The target is the chaperone NapD from Gemmobacter: MTTELHIASLVVRIDPARMAEVLPRLNALPQIEVALHDPSGKLVLMMETTDEAAIAGTLTRIQLMDGVASAALVYHHNLEPDEAAQTEGNAR

The starting binder is a nanobody (VHH): QVQLQESGGGLVQAGGSLRLSCAASGNISLYILMGWYRQAPGKERELVAGIFFGGTTKYADSVKGRFTISRDNAKNTVYLQMNSLKPEDTAVYYCAVKAISLEDLSEAHYYWGQGTQVTVSS

Structure prediction before any mutation:
Amino acid sequence: MTTELHIASLVVRIDPARMAEVLPRLNALPQIEVALHDPSGKLVLMMETTDEAAIAGTLTRIQLMDGVASAALVYHHNLEPDEAAQTEGNAR
Amino acid sequence: QVQLQESGGGLVQAGGSLRLSCAASGNISLYILMGWYRQAPGKERELVAGIFFGGTTKYADSVKGRFTISRDNAKNTVYLQMNSLKPEDTAVYYCAVKAISLEDLSEAHYYWGQGTQVTVSS
């Protein structure tokens, strides 16, 4: 089974006073890691999945979560990294 | 920014083992992939092994079953265990990290170590 690996990041904004309530719910989402959060109520979530449709579904689920003001997909790429082929960006 | 320091290279007899380490400094909270590339004289740089932030690993066909990539989250360090080494594994080995930019979350960048020489004699 040759399934592409999808990497996505989401920016989520919450009321910072509710961080203690909302953060555990975000951490409980499947295939999600809360990579960063700060006192302003901004969080950056990372998602790794072989199911591209799960990205859209997870985004919608977060957008509808009580305590979440907004959520947006900000990075999405299918990563079969092959530096010799260089199909993405130019790192040095 | 991200800085990478490799260690563990050297000279080894065929059939032997080495363990490479790559310590990352700086903010790697948004890393996508950490891995190892190698380049032998007169050849193109090639992927050896990579580990994605969620734990998925990838290996070049030539090293499958002999090399293992792993990560120590507490030390921000990735390792390459190289067993059953062959003369054709001789190369400079480079640590690499692909990470989302903290300055522009829609962009990702590669960061590279300086390289460590691995020489396998028969």

The site lies mainly on the target's strands, where nonpolar L5, I7, L36, V44, M46 and L79 are joined by aromatic Y75 and acidic E48. At the start, the binder's CDR1 covers target L36, V44, M46, I7 and Y75. CDR2 rests on target L5, I7, M46 and L79 and hydrogen bonds to E48, while CDR3 meets target M46 and Y75. Numbering is sequential along each chain, with no antibody scheme. All structures and binding changes here are computed predictions, and none has been measured.

## Variant 1: position 106

With S to R at position 106, the binder is expected to bind about as tightly as before. This CDR3 residue only grazes target V74 and Y75, whether it is a small serine or a long, charged arginine. It seems to sit at the rim, where extra reach finds no partner. The starting sequence remains the working design.

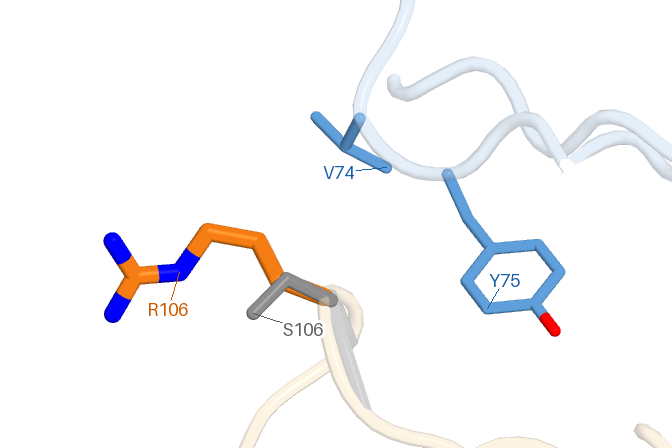
S to R at position 106 near target V74 and Y75, with the old side chain gray, the new one orange and target residues blue. Each close-up shows one of several predicted models, with close polar atoms joined by dashes; the description keeps to bonds found in a majority of the models.

## Variant 2: position 33

Introducing L to E at position 33 increases predicted affinity. The CDR1 leucine has no steady target contact, and the glutamate merely brushes target Y75, but the pose shifts. Binder I28 gains target L36 as S29 loses it, binder L30 gains target A35, and binder I32 moves from target I7 to M46. Binder F52 leaves target L5. The benefit may come from this reseating more than from any contact of the glutamate itself. This becomes the working design.

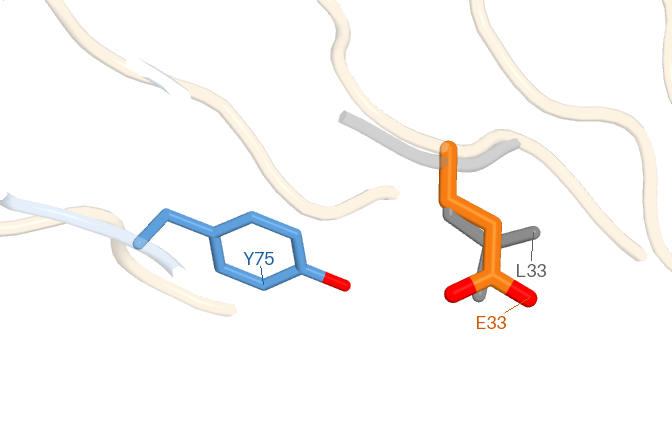
L to E at position 33 near target Y75, with the old binder laid onto the new pose.

## Variant 3: position 100

If we make I to F at position 100, affinity will probably fall sharply. The CDR3 isoleucine packs against target V44, whereas the phenylalanine variant has no reliable pose. A rigid ring may not fit where a compact, branched side chain does, though there are no new contacts to check this against. I100 stays.

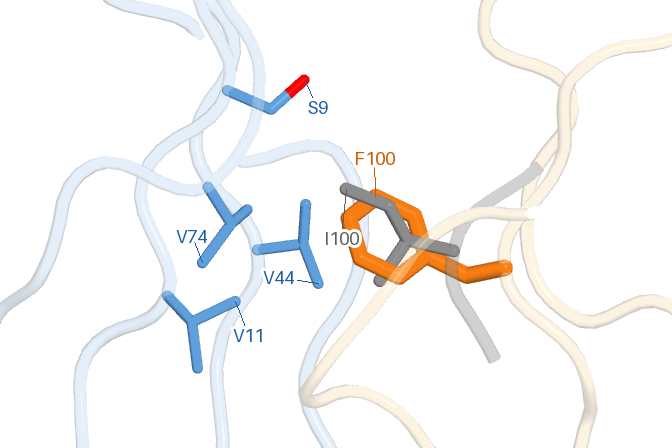
I to F at position 100, with target S9, V11, V44 and V74.

## Variant 4: position 30

The call for L to F at position 30 is that binding is far weaker. Both side chains sit against target A35, L36, V44 and M46, so the contacts alone do not explain the size of the drop. Binder I28 loses target L36, while binder K58 picks up target L79. The ring may crowd this nonpolar patch and disturb CDR1. The working design keeps leucine.

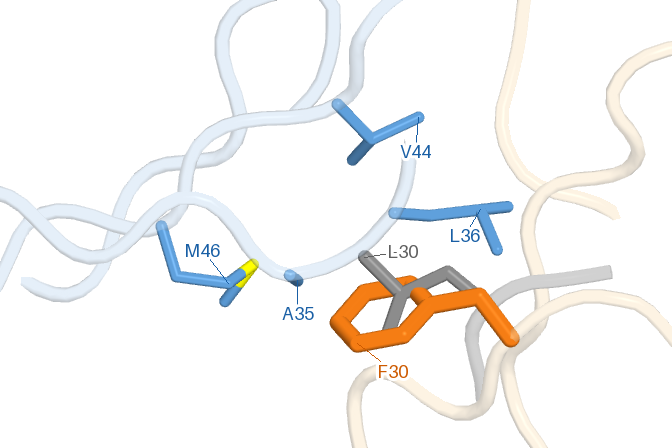
L to F at position 30, with target A35, L36, V44 and M46.

## Variant 5: position 52

With F to M at position 52, the binder is expected to bind much less tightly. In CDR2, phenylalanine lies against target I7, H77 and L79. Methionine retains I7 and L79 but loses H77, and the pose shifts. A flexible chain probably cannot supply the broad, flat surface that a ring offers the histidine. The replacement is dropped.

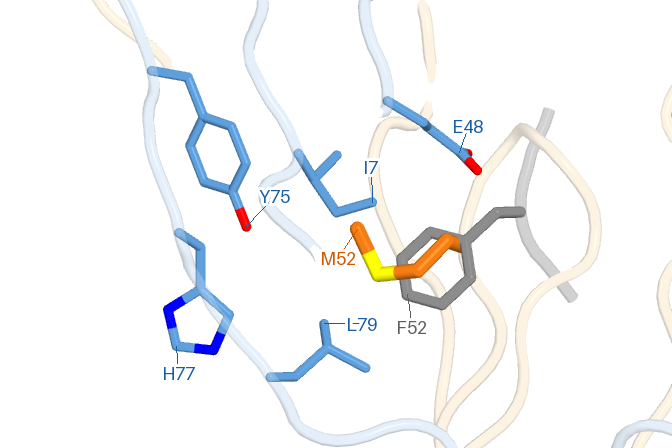
F to M at position 52, with target I7, H77 and L79 among its surroundings.

## Variant 6: positions 53 and 102

Introducing F to I at position 53 and L to G at position 102 greatly reduces predicted affinity. In the working design, binder F53 covers target E33, A35 and M46. Binder L102 leans on target L36 and D38, and its backbone hydrogen bonds to target K42. The variant cannot be placed with confidence. Both replacements remove nonpolar surface, and glycine may also loosen CDR3, but their effects cannot be separated. Neither is kept.

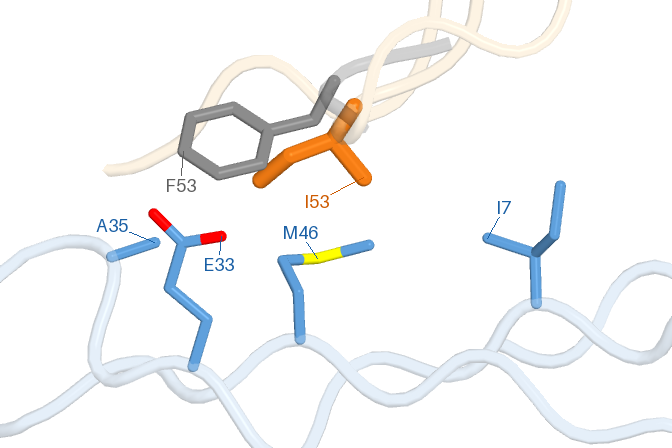
F to I at position 53 near target I7, E33, A35 and M46, with the variant laid onto the earlier pose.

## Variant 7: positions 52 and 106

If F to G at position 52 comes with S to G at position 106, affinity will probably drop steeply. No dependable pose emerges. Glycine removes the ring that covers target I7, H77 and L79, while binder S106 has only a glancing contact with target V74 to lose. Position 52 is the likelier cause, although the pair does not isolate it. Both are discarded.

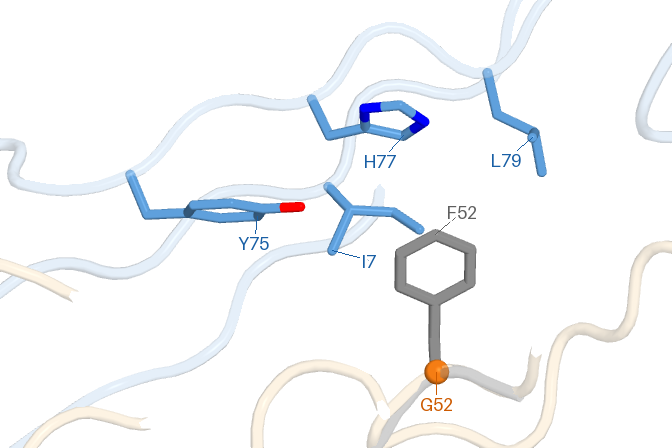
F to G at position 52 near target I7, Y75, H77 and L79, with the variant laid onto the earlier pose.

## Variant 8: position 102

For L to W at position 102, the prediction is weaker binding. Tryptophan keeps leucine's packing on target L36 and D38 and the backbone hydrogen bond to K42, and adds packing on target H37, K42 and V44. The pose shifts, with binder K98 gaining a hydrogen bond to target Y75 and binder L105 reaching target V44. However, binder L30, I32 and I100 lose target A35, M46 and V44, respectively. The large ring seems to win its contacts at the expense of other residues. L102 stays.

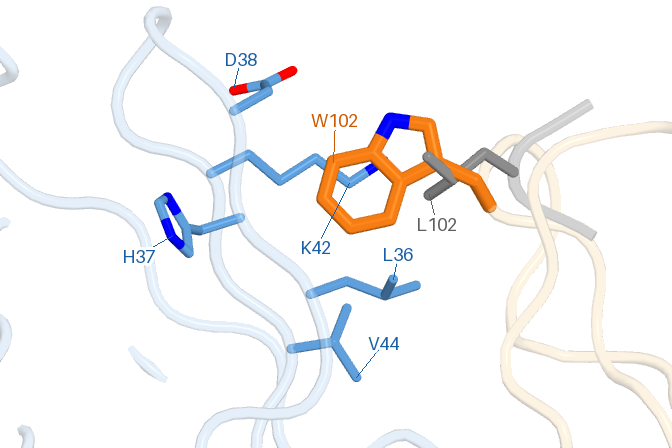
L to W at position 102 near target L36, H37, D38, K42 and V44, with the old binder laid onto the new pose.

## Variant 9: positions 56 and 105

With T to V at position 56 and L to M at position 105, the binder is expected to bind more tightly. Valine swaps threonine's hydroxyl for a methyl and still rests on target L5. In CDR3, methionine keeps leucine's contacts with target V11 and K42 and extends to R13, plausibly along the nonpolar part of that side chain. Binder I100 also gains target V74. Either replacement could be responsible, and both enter the working design.

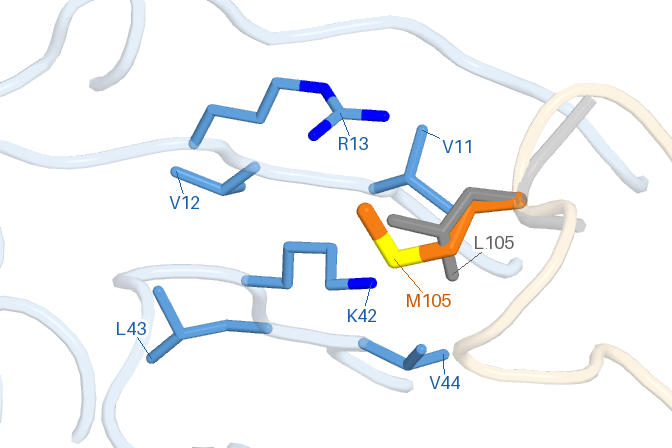
L to M at position 105, with target V11, R13, K42 and nearby residues.

## Variant 10: position 30

Introducing L to G at position 30 lowers predicted affinity. Where leucine packs on target A35, L36, V44 and M46, glycine only skims A35, L36 and M46. Binder I28 loses target L36, although binder L102 gains packing on target K42. Taken with the phenylalanine result, this suggests a patch that needs filling but has limited room. Leucine is retained.

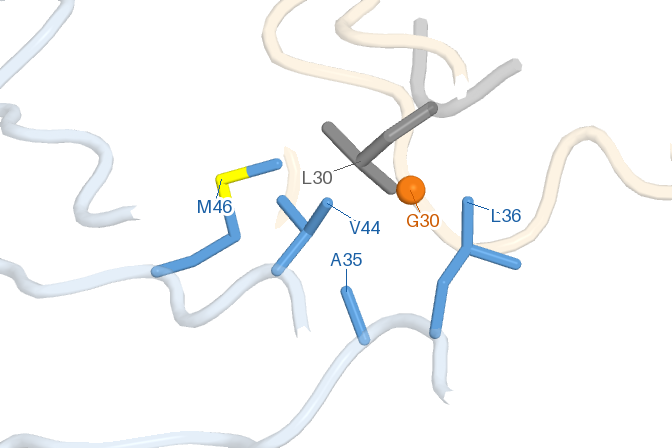
L to G at position 30, with target A35, L36, V44 and M46.

## Variant 11: position 108

If we make A to V at position 108, affinity will probably rise. The CDR3 alanine hardly reaches target V74, whereas valine packs against target Y75, and binder K98 gains a hydrogen bond to that tyrosine. The added methyl groups appear to close a small gap beside the ring. V108 joins the working design.

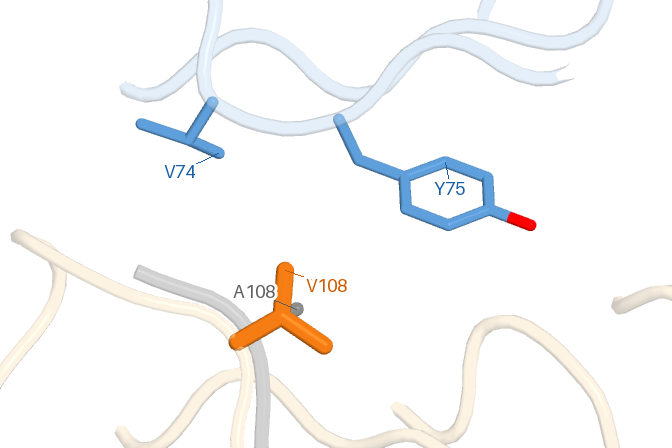
A to V at position 108, with target V74 and Y75.

## Variant 12: position 52

The call for F to T at position 52 is that binding is down. Threonine keeps target I7 and hydrogen bonds to E48, but gives up packing on H77 and L79. In the shifted pose, binder E33 hydrogen bonds to target Y75 and H77, and the backbone of binder G54 bonds to target E48. Binder L30 loses target L36, and framework K64 loses its hydrogen bond to the backbone of target D82. The new polar contacts apparently fail to repay these losses, so F52 stays.

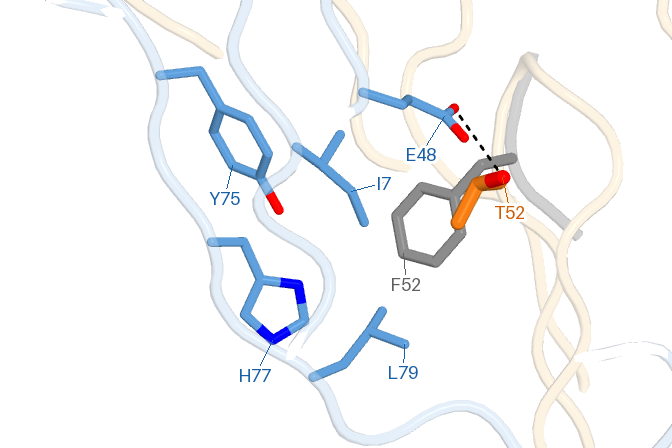
F to T at position 52, with target I7, E48, Y75, H77 and L79.

## Variant 13: positions 30 and 56

With L to V at position 30 and V to S at position 56, the binder is expected to bind about equally well. Valine holds the same target patch as leucine, while serine loosens the contact with target L5 and brushes E48 and L79. Binder G54 gains a backbone hydrogen bond to target E48, and binder L102 packs on target K42. Binder K98 lets go of target Y75, and binder K64 of target D82. These exchanges may roughly cancel. The working design is unchanged.

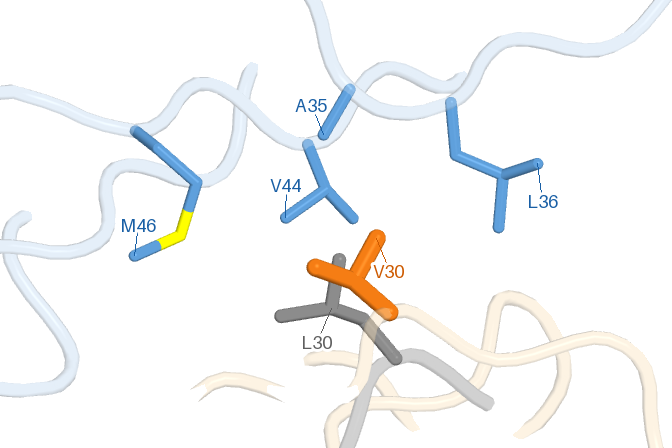
L to V at position 30, made alongside V to S at position 56, with target A35, L36, V44 and M46.

## Variant 14: position 30

Introducing L to V at position 30 alone leaves predicted affinity about the same. Valine still covers target A35, L36, V44 and M46, and only the hydrogen bond from binder K64 to target D82 disappears. A medium-sized aliphatic side chain seems sufficient here. Comparison with the previous variant also suggests that serine at position 56 costs little. L30 remains.

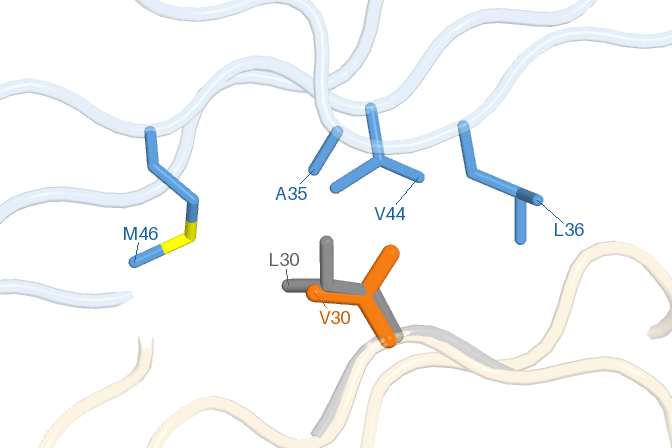
L to V at position 30 on its own, with target A35, L36, V44 and M46.

## Variant 15: position 108

If we make V to L at position 108, affinity will probably decrease. Leucine still packs on target Y75, but binder K98 loses both its packing and its hydrogen bond there. Binder L102 gains target K42. Alanine seems too short for this spot, while leucine may be long enough to displace the lysine. Valine is kept.

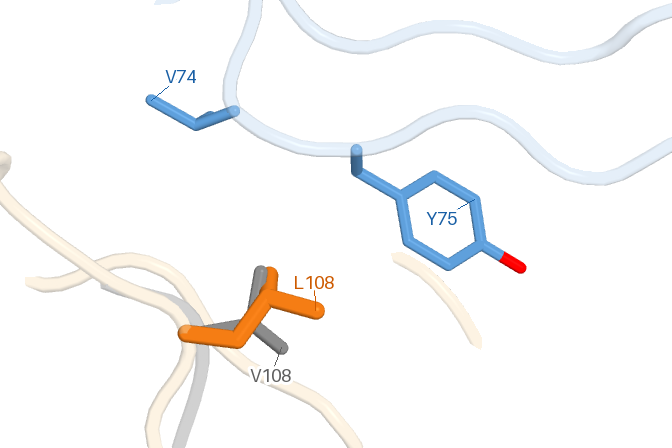
V to L at position 108, with target V74 and Y75.

## Variant 16: position 28

For I to G at position 28, predicted binding is essentially flat. The CDR1 isoleucine packs on target L36, which glycine only grazes. Binder I100 loses target V74, and binder L102 gains target K42. The isoleucine may be dispensable because binder L30 and L102 also cover target L36. With no clear gain, I28 stays.

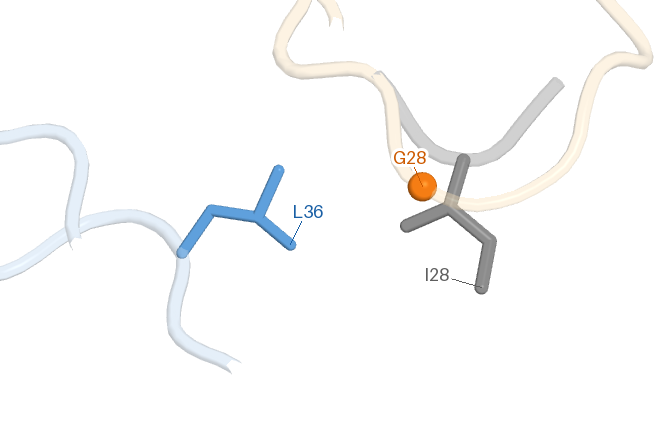
I to G at position 28, with target L36.

## Variant 17: position 52

With F to L at position 52, the binder is expected to bind less tightly. Like methionine, leucine holds target I7 and L79 but misses H77. Binder K64 loses target D82 and binder I100 loses target V74, while binder L102 gains target K42. Nonpolar character alone seems insufficient, and the ring's size and shape probably matter. Phenylalanine is retained.

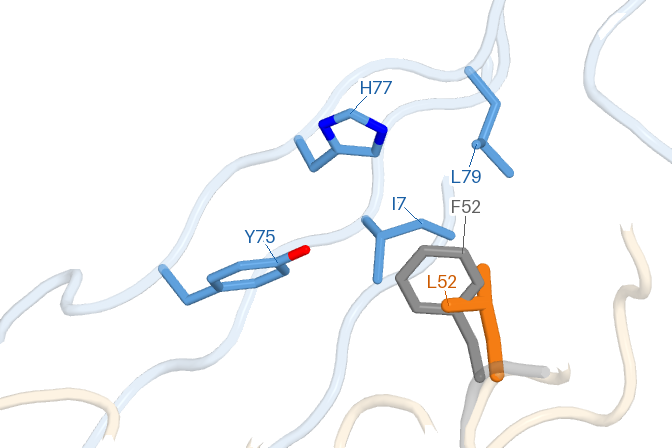
F to L at position 52, with target I7, Y75, H77 and L79.

## The resulting design

The best design overall carries L to E at position 33, T to V at position 56, L to M at position 105 and A to V at position 108. It is predicted to bind far better than the start, with a confidently modelled interface.

Its sequence is: QVQLQESGGGLVQAGGSLRLSCAASGNISLYIEMGWYRQAPGKERELVAGIFFGGVTKYADSVKGRFTISRDNAKNTVYLQMNSLKPEDTAVYYCAVKAISLEDMSEVHYYWGQGTQVTVSS

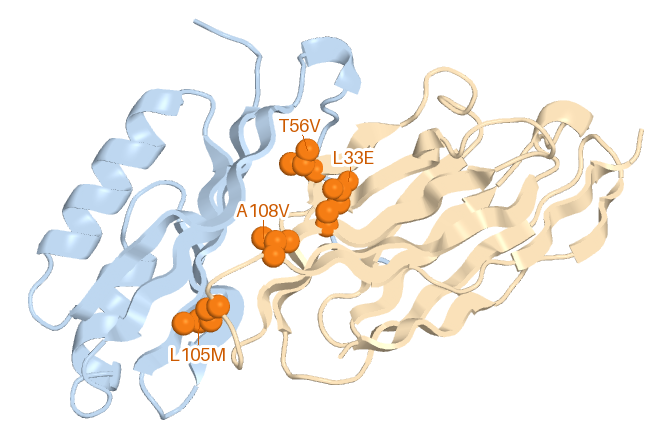
The whole final complex, with the target pale blue, the binder pale orange and the side chains that differ from the start as orange spheres.

## What this target wants

The predictions favor nonpolar side chains closely matched to the space on the target's strands. Binder position 52 does best with phenylalanine across target I7, H77 and L79. Position 30 suits leucine or valine against target A35, L36, V44 and M46. In CDR3, isoleucine is favored at 100 over target V44 and V74, leucine at 102 by target L36 and D38, and valine at 108, sharing target Y75 with binder K98. Binder F53 is worth keeping, though it is never replaced alone.

Glutamate is favored at binder position 33, apparently through the pose. V56 and M105 are favored as a pair, with methionine reaching target R13. Positions 28, 56 and 106 look more tolerant.

The predictions argue against bulky rings at binder positions 30, 100 and 102, glycine at 30, leucine at 108, and losing the ring at 52. Extra contacts or hydrogen bonds are no guarantee of a predicted gain when they come at the cost of existing packing.